# Minibinder Edits Against a Pseudoalteromonas Diguanylate Cyclase

The target is a diguanylate cyclase from an unclassified Pseudoalteromonas, possibly a single domain of the protein. Enzymes of this family make the bacterial messenger cyclic di-GMP.

Target sequence: MSLIYWDIDNYKKINNDYGHANGDLVLIKAVKRVYNGINTNDLFGRICGEEFVILATSGSEEEAKAIPVQLRLALANNPFRLNEQSINVTASFGVINIQCNKQCYKSS

The starting design is an 80-residue minibinder: PPRNRQILYDGPPSPALERAEQRRRSRLLALFARAQREGLSYAEIEREFYRIQRDAARDLARIIREEGRTVKPFDIPYAQ

Modelled complex:
């Protein structure tokens, strides 16, 4: 299993420049985009503020390393459409591998 | 109620909201550190992860209401 930490870059500046309503919309849209890019059995949740975590259950270390790259590009390459404008938003990703016992794969 | 509810609110966090957010963060980091150290099963991690999320959403919503602010929930989807 791999733990993927991610956060929205410059989220405070987004709130300051576009207002908190648009900052909330960016957060919700980023979450939906990330959710669409992970496996249905992956855990996905918030740590605090604009910081999030994914627990990827995909088997290989190579597969786990590919997820952050794909998600980062999905956010960076597709502007966020807000009420009155589109803005470019990026996120930062980090990966930590977690050692799992064999029962993780057999549904305890 | 959805087990992965997140709470938004307008404006900067109060000290009480900051403490509640940091408590969630600390509990999640402790869970993941324990999972790595002890080799916790996926089912154990999933159960504790969503318990922590549910407790945090309840605490944040309570604090926001006590401060006279509007609670703005949204839900992160999950497989189960």
């Amino acid at each position: 299993m791999s733990l993927i930490y991610w956060d929205i870059d410059n989220y405070k500046k987004i709130n300051n420049d576009y207002g908190h309503a648009n900052g909330d919309l960016v957060l919700i849209k980023a979450v939906k985009r990330v959710y669409n890019g992970i496996n249905t059995n992956d855990l996905f949740g918030r740590i605090c503020g604009e910081e999030f975590v994914i627990l990827a259950t995909s088997g290989s270390e190579e597969e786990a390393k590919a997820i952050p790259v794909q998600l980062r590009l999905a956010l960076a390459n597709n502007p966020f459409r807000l009420n009155e404008q589109s803005i470019n938003v990026t996120a930062s990703f980090g990966v930590i591998n977690i050692q799992c016992n064999k029962q993780c794969y057999k549904s305890s | 109620p959805p087990r992965n509810r997140q709470i938004l609110y307008d404006g900067p966090p109060s000290p009480a909201l900051e403490r509640a957010e940091q408590r969630r963060r600390s509990r999640l980091l402790a869970l993941f550190a324990r999972a790595q150290r002890e080799g916790l099963s996926y089912a154990e991690i999933e159960r504790e992860f969503y318990r922590i999320q549910r407790d945090a959403a309840r605490d944040l919503a309570r604090i926001i209401r006590e401060e006279g602010r509007t609670v703005k929930p949204f839900d992160i989807p999950y497989a189960q």

The site centres on the target strand from L43 to C48. Neighbouring target strands contribute L3, Y5, E51, V53 and L55, and a target helix presents D24, I28, V31 and Y35.

All structures and outcomes here are computed predictions, not assay results. Each mutant is made from and compared with the parent, the best design so far. Edits always refer to binder residues.

## I64A/V71S/D75E

With I64A/V71S/D75E, predicted affinity rises. Position 64 lies in the binder's second helix and the others in its second strand, and none holds a lasting target contact before or after. Elsewhere, binder L8 gains packing against target L27, and binder Y42 forms a backbone hydrogen bond with target Q103 while leaving target M1 and L55. The benefit seems indirect and cannot be assigned to one edit. This mutant becomes the parent.

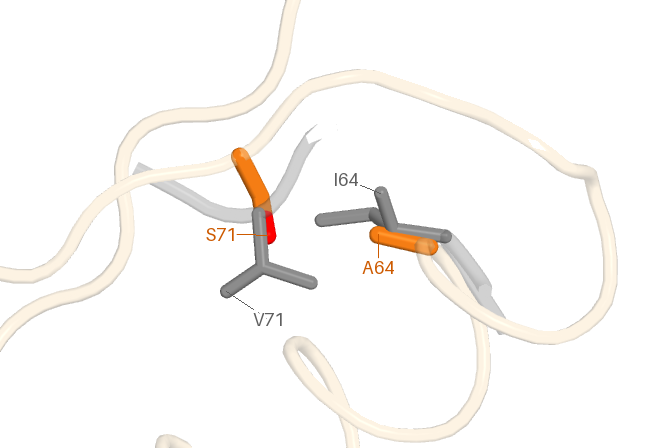
I64A and V71S, with old side chains gray and new ones orange; target residues, blue in these close-ups, are too distant to be drawn here. These views use one predicted model apiece and draw its polar contacts as dashes; the text goes by what most predictions agree on, which may be fewer bonds.

## F32V/F49M/A79Y

F32V/F49M/A79Y scores below the parent. Binder F32, in the first helix, rests on target L3 and V53, whereas valine only grazes the surface. Binder F49, in the second helix, covers target L43, F44, G45 and V53, whereas methionine reaches just L55. In the binder's tail, Y79 gives up alanine's contact with target T40. Lost aromatic packing is a plausible cause, though the edits are not separated.

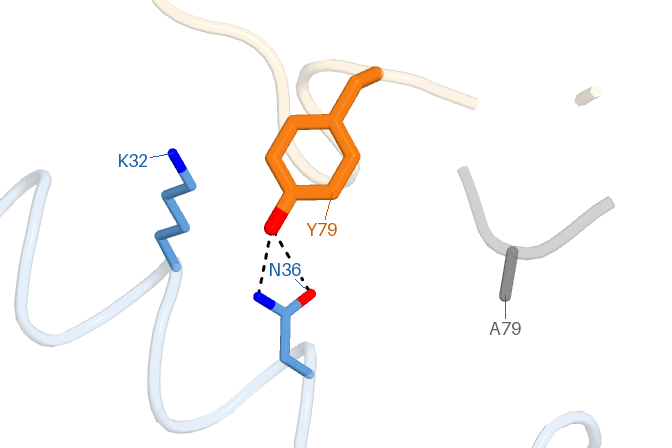
A79Y near target K32 and N36, with the old binder overlaid on the new pose.

## Q53W

Predicted binding is far weaker with Q53W. From the second helix, binder Q53 lies against target G45 and hydrogen-bonds to the backbone of target R46. The mutant yields no reliable pose, suggesting that a bulky indole cannot replace the amide so close to the target's main chain.

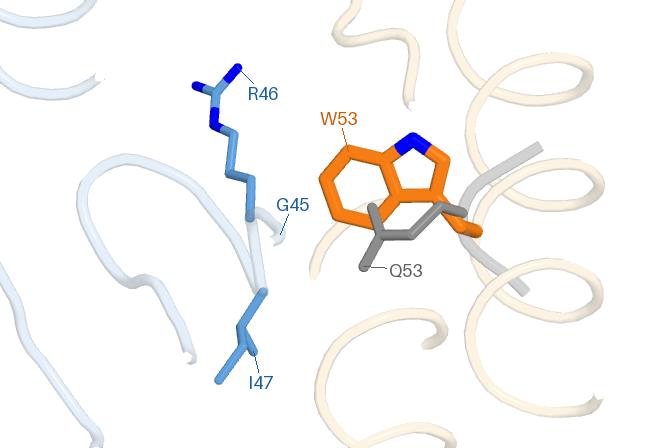
Q53W beside target G45, R46 and I47.

## F32R/Y42L/A79L

F32R/Y42L/A79L underperforms in silico by a wide margin, and the mutant cannot be placed with confidence. Arginine brings charge to where binder F32 meets nonpolar side chains. Leucine removes the ring and hydroxyl of binder Y42, a second-helix residue that packs against target L43, T57 and C104 and hydrogen-bonds to the N41 backbone. Either change could be costly, as could enlarging binder A79 beside target T40.

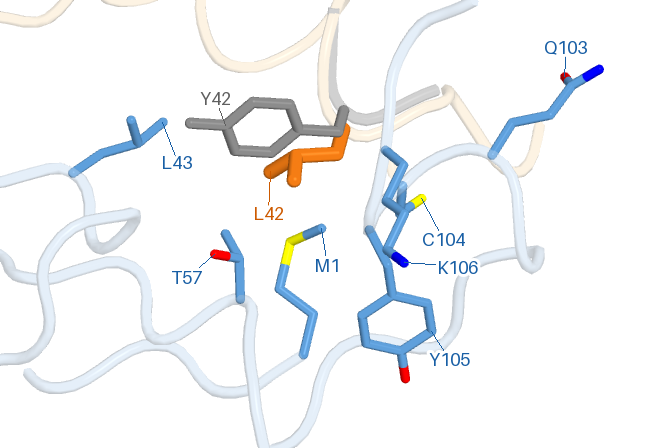
Y42L overlaid on the earlier design's pose, among target M1, L43, T57 and Q103 to K106.

## R25I/G39H

Predicted affinity falls sharply with R25I/G39H, and no dependable pose emerges. Binder R25, in the first helix, lies against target I47 and forms a salt bridge with target E51, which isoleucine cannot do. Binder G39 hydrogen-bonds through its backbone to target N101, and histidine may strain this loop. Their shares of the loss are unknown.

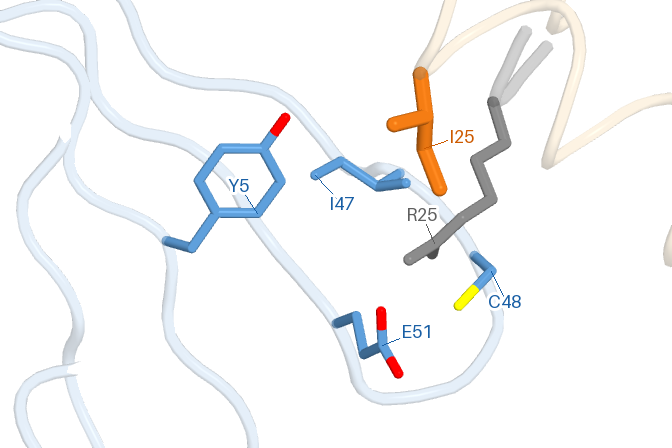
R25I with target Y5, I47, C48 and E51.

## R25F

R25F is predicted to impair binding. Phenylalanine keeps the contact with target I47 but loses the salt bridge to target E51, and binder L28 comes off I47. Since isoleucine also appears in a lower-scoring mutant, the position probably needs charge as well as a nonpolar stem.

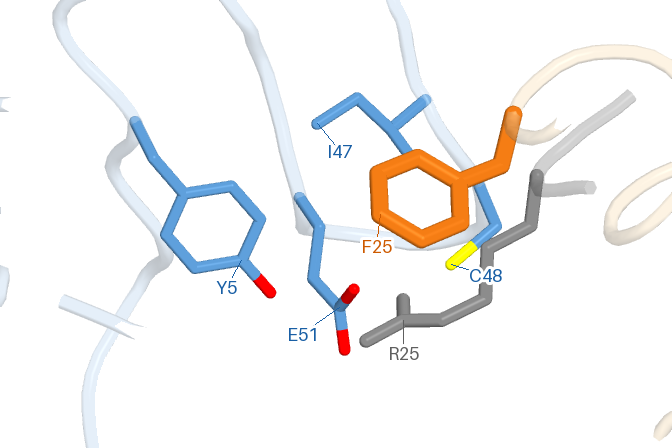
R25F with target Y5, I47, C48 and E51.

## Q36Y

The Q36Y mutant scores below the parent. Glutamine and tyrosine both reach target I98 from the binder's first helix, but binder G39 loses its hydrogen bond to target N101. The ring may disturb the adjoining loop, although the contacts leave the cause uncertain.

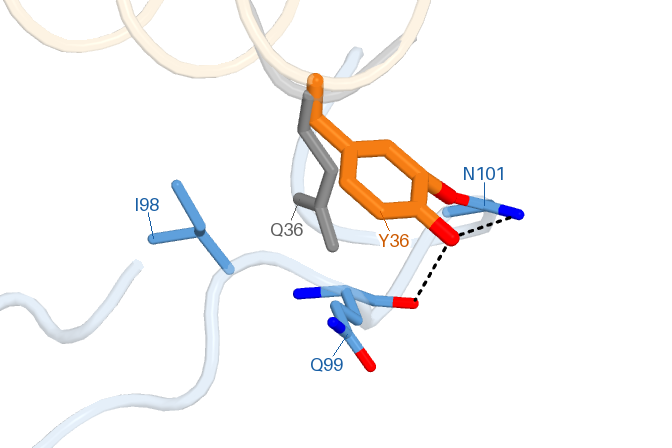
Q36Y near target I98, Q99 and N101, with the old binder overlaid on the new pose.

## Q53E

Q53E weakens predicted binding. Glutamate only brushes target R46, and the hydrogen bond to that residue's backbone disappears, as does the one from binder I7. Glutamate has glutamine's shape but lacks its hydrogen-bond donor, so the amide likely matters more here than a charge opposite to the arginine's.

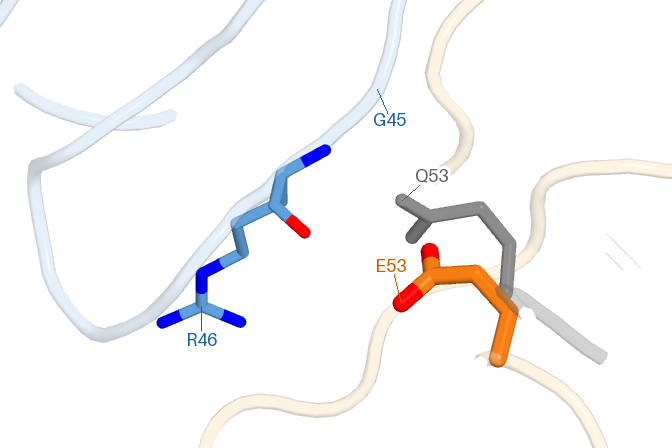
Q53E beside target G45 and R46.

## R24E

With R24E, predicted affinity falls steeply. Binder R24, in the first helix, sits near the like charge of target R46, yet it packs against target R46 and I47 and hydrogen-bonds to the I47 backbone. The shorter glutamate scarcely reaches either. Arginine's length and hydrogen bonding apparently outweigh any repulsion.

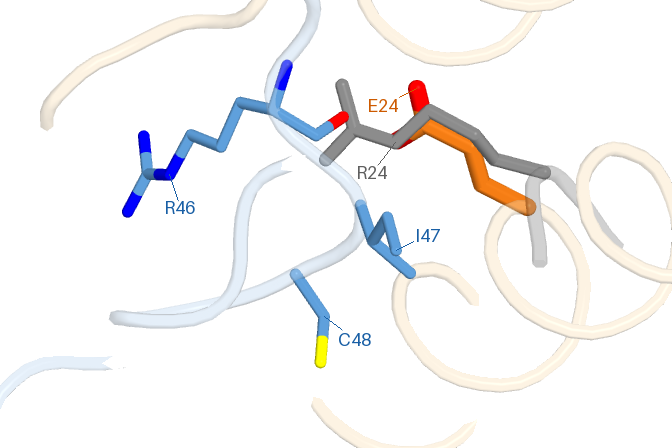
R24E facing target R46, I47 and C48.

## F32L/S41A/A79F

F32L/S41A/A79F underperforms the parent in silico. Binder L32 keeps target L3 but loses V53, and binder A41, in a loop, gives up serine's contact with target Q103. Binder F79 spreads across target Y35, I38, N39 and T40, while binder I7 and R24 lose contacts with target R46. Extra packing at the edge may not repay losses at the centre.

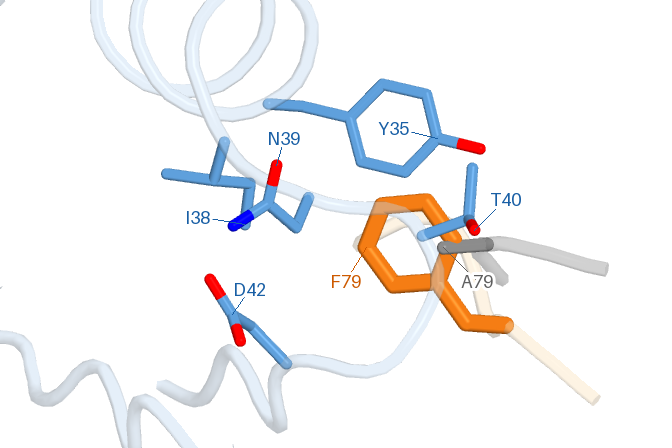
A79F with target Y35, I38, N39, T40 and D42.

## E21K/F74T/Q80K

E21K/F74T/Q80K is predicted to impair binding severely, and the pose moves. In the first helix, binder K21 largely loses glutamate's contact with target C48. In the second strand, binder F74 spans target L27, I28 and V31, but threonine retains only I28. Terminal binder K80 gains hydrogen bonds to the backbone of target Y35 and I38, while binder N4 and I7 lose theirs to the central target strand. The lost ring is one possible cause.

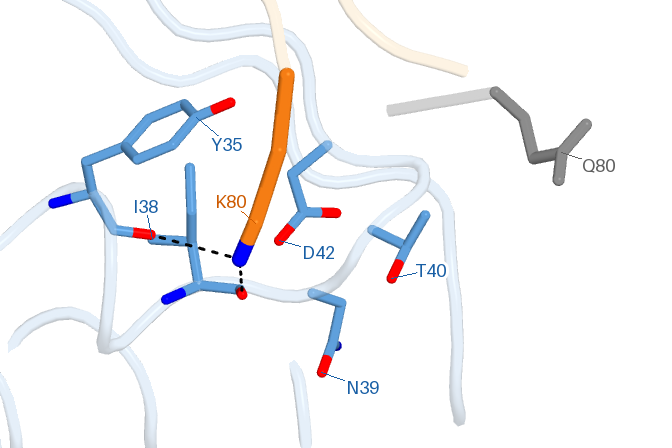
Q80K near target Y35, I38, N39, T40 and D42, with the old binder overlaid on the new pose.

## E46R

Predicted binding is stronger with E46R. This position in the binder's second helix packs against target L43 with either side chain, presumably through its aliphatic stem. Binder A79 gains contact with target N41, while binder G39 and Y42 lose backbone hydrogen bonds. These changes do not explain the gain. The mutant becomes the parent.

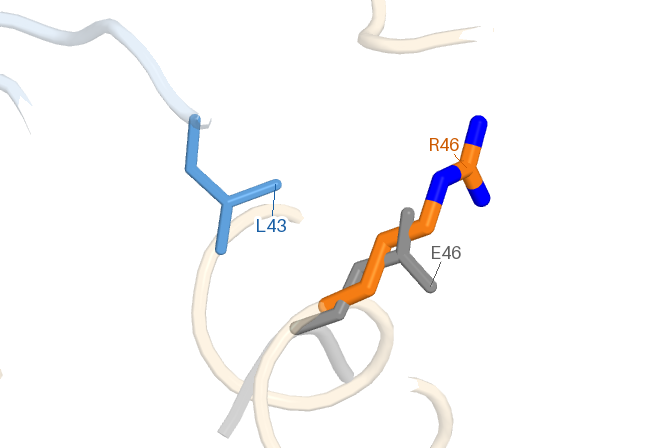
E46R against target L43.

## K72R

K72R leaves predicted affinity about unchanged. In the second strand, binder K72 lies against target D24, whereas arginine makes only glancing contact with target D24 and I28. Keeping a positive charge near the aspartate may be enough. The parent retains lysine.

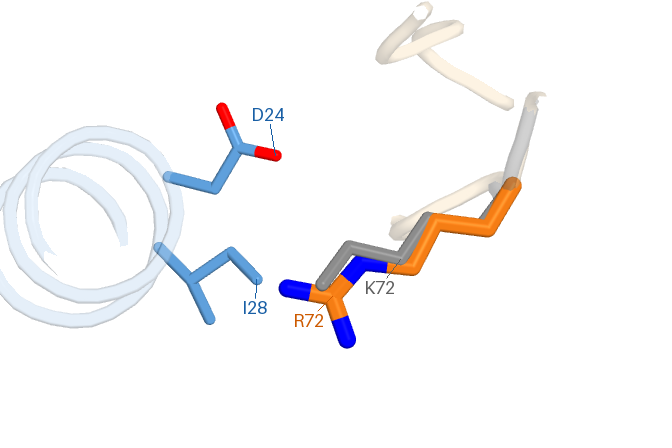
K72R near target D24 and I28.

## R24W/L28F

R24W/L28F scores below the parent. Binder F28, one helical turn from position 24, touches target I47 just as leucine does. Binder W24 keeps no stable target contact, giving up arginine's packing on target R46 and hydrogen bond to the I47 backbone. That loss is the likelier cause, though the pair does not isolate it.

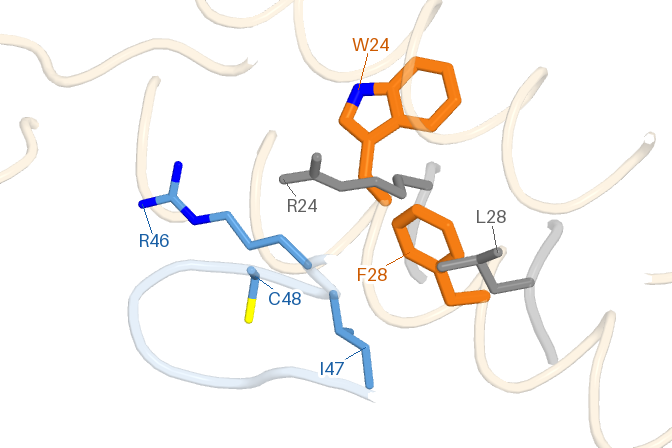
R24W and L28F with target R46, I47 and C48.

## Q36Y/A79Y

Predicted affinity falls a long way with Q36Y/A79Y. Binder Y36 touches target I96 as well as I98, and binder Y79 meets target Y35 in place of alanine's N41. Binder Q80 loses its backbone hydrogen bond with target T40, and binder Q53 lifts off target G45. Larger rings at the margins may unseat existing contacts.

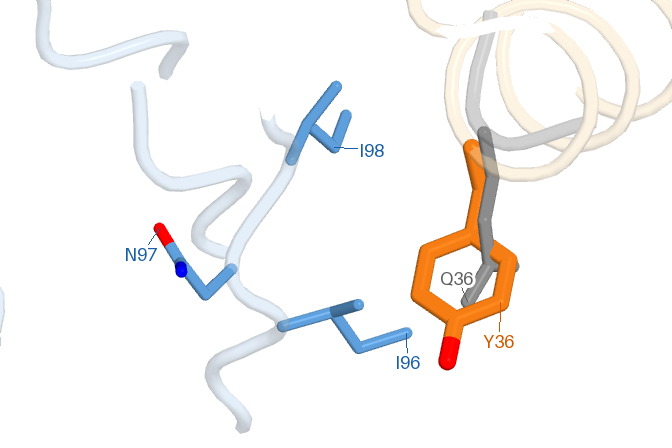
Q36Y near target I96, N97 and I98, with the old binder overlaid on the new pose.

## R24F

The R24F mutant scores far below the parent. Phenylalanine finds no lasting target contact and cannot replace arginine's hydrogen bond to the backbone of target I47. Binder N4 also loses its bond to target F44. As with glutamate and tryptophan, the loss suggests a need for a long hydrogen-bond donor.

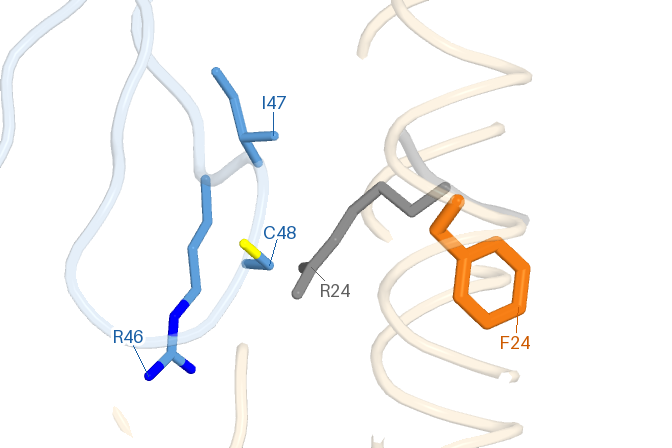
R24F facing target R46, I47 and C48.

## R37F/Y78R

R37F/Y78R outperforms the parent in silico. Binder position 37, in the first helix, stays clear of the target, and position 78, in the tail, only skims target Y35 with either residue. Elsewhere, binder R24 adds a hydrogen bond to the backbone of target R46, and binder Y42 regains its bond with target Q103 and packs against K106. The effect appears indirect, and neither edit can be credited alone. This mutant becomes the parent.

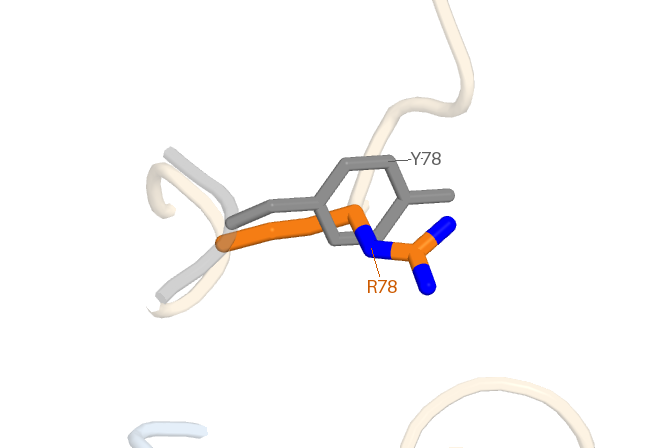
Y78R, with no target residue near enough to be drawn.

## R24F in the New Parent

R24F again makes predicted binding much weaker. This time the ring does pack against target R46 and I47, but arginine's hydrogen bonds to their backbone are gone, and binder L8 and L28 lose packing. Nonpolar contact alone seems insufficient at this position.

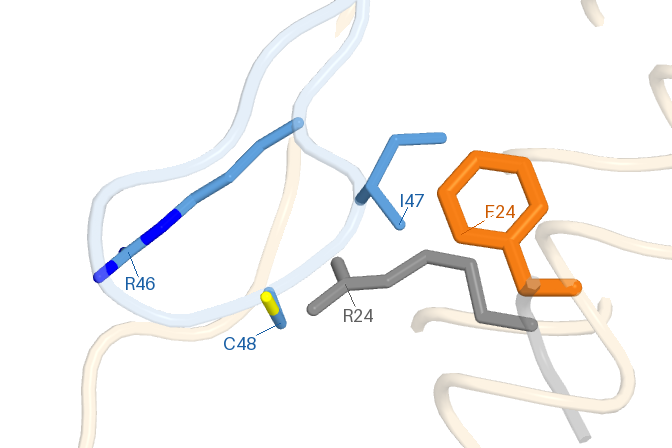
R24F alongside target R46, I47 and C48.

## Q53L/I76R/Q80N

Q53L/I76R/Q80N is predicted to impair binding greatly, and the binder shifts on the target. Binder L53 stays on target G45 but cannot hydrogen-bond to the R46 backbone. In the tail, binder I76 fills a nonpolar patch of target V31, F44, G45 and F52, which arginine abandons for Y35. Binder N80 loses glutamine's contacts with target T40 and K106. Any of these could contribute.

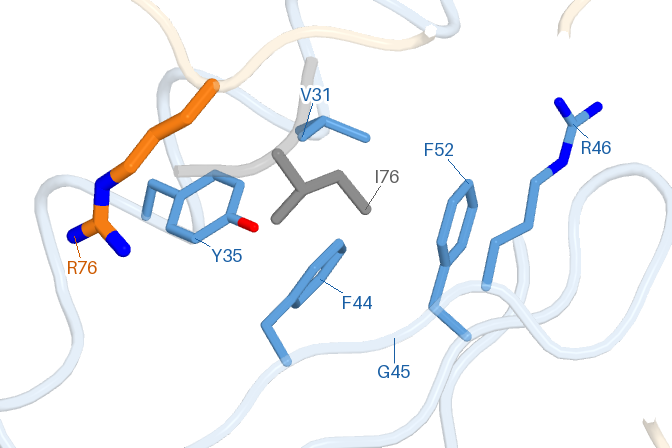
I76R with target V31, Y35, F44, G45, R46 and F52.

## The Final Design

The best design carries R37F/E46R/I64A/V71S/D75E/Y78R. It scores far above the starting design, and its interface is predicted with confidence.

Final sequence: PPRNRQILYDGPPSPALERAEQRRRSRLLALFARAQFEGLSYAEIRREFYRIQRDAARDLARIAREEGRTSKPFEIPRAQ

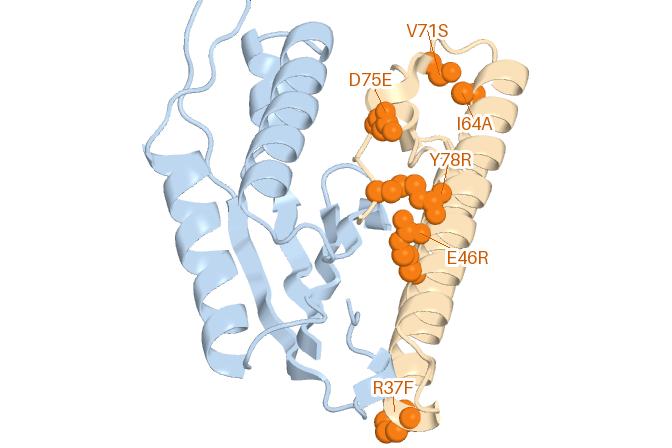
The final complex, with the target pale blue, the binder pale orange and side chains that differ from the start as orange spheres.

## What the Target Wants

The predictions favor a binder that hydrogen-bonds to the backbone of the central target strand. Binder N4 and I7 do so, as do R24 and Q53, where every replacement tried scores lower. Position 24 appears to need arginine's reach and donor groups, and position 53 a neutral amide. Binder position 25 favors arginine, which both packs against target I47 and pairs with target E51. Either lysine or arginine serves at binder position 72, near target D24.

Around these polar contacts, the predictions favor keeping aromatic rings at binder F32, Y42, F49 and F74, and nonpolar I76 against target V31 and F52, although this evidence comes from combined edits. Binder position 46 favors arginine over glutamate, for reasons that remain unclear.

The predictions argue against trading a hydrogen bond for hydrophobic bulk, reversing the charge of binder R24 merely because target R46 is near, and enlarging binder Q36 or A79. The predicted gains come from edits that preserve the central contacts, mostly at positions with little or no contact with the target.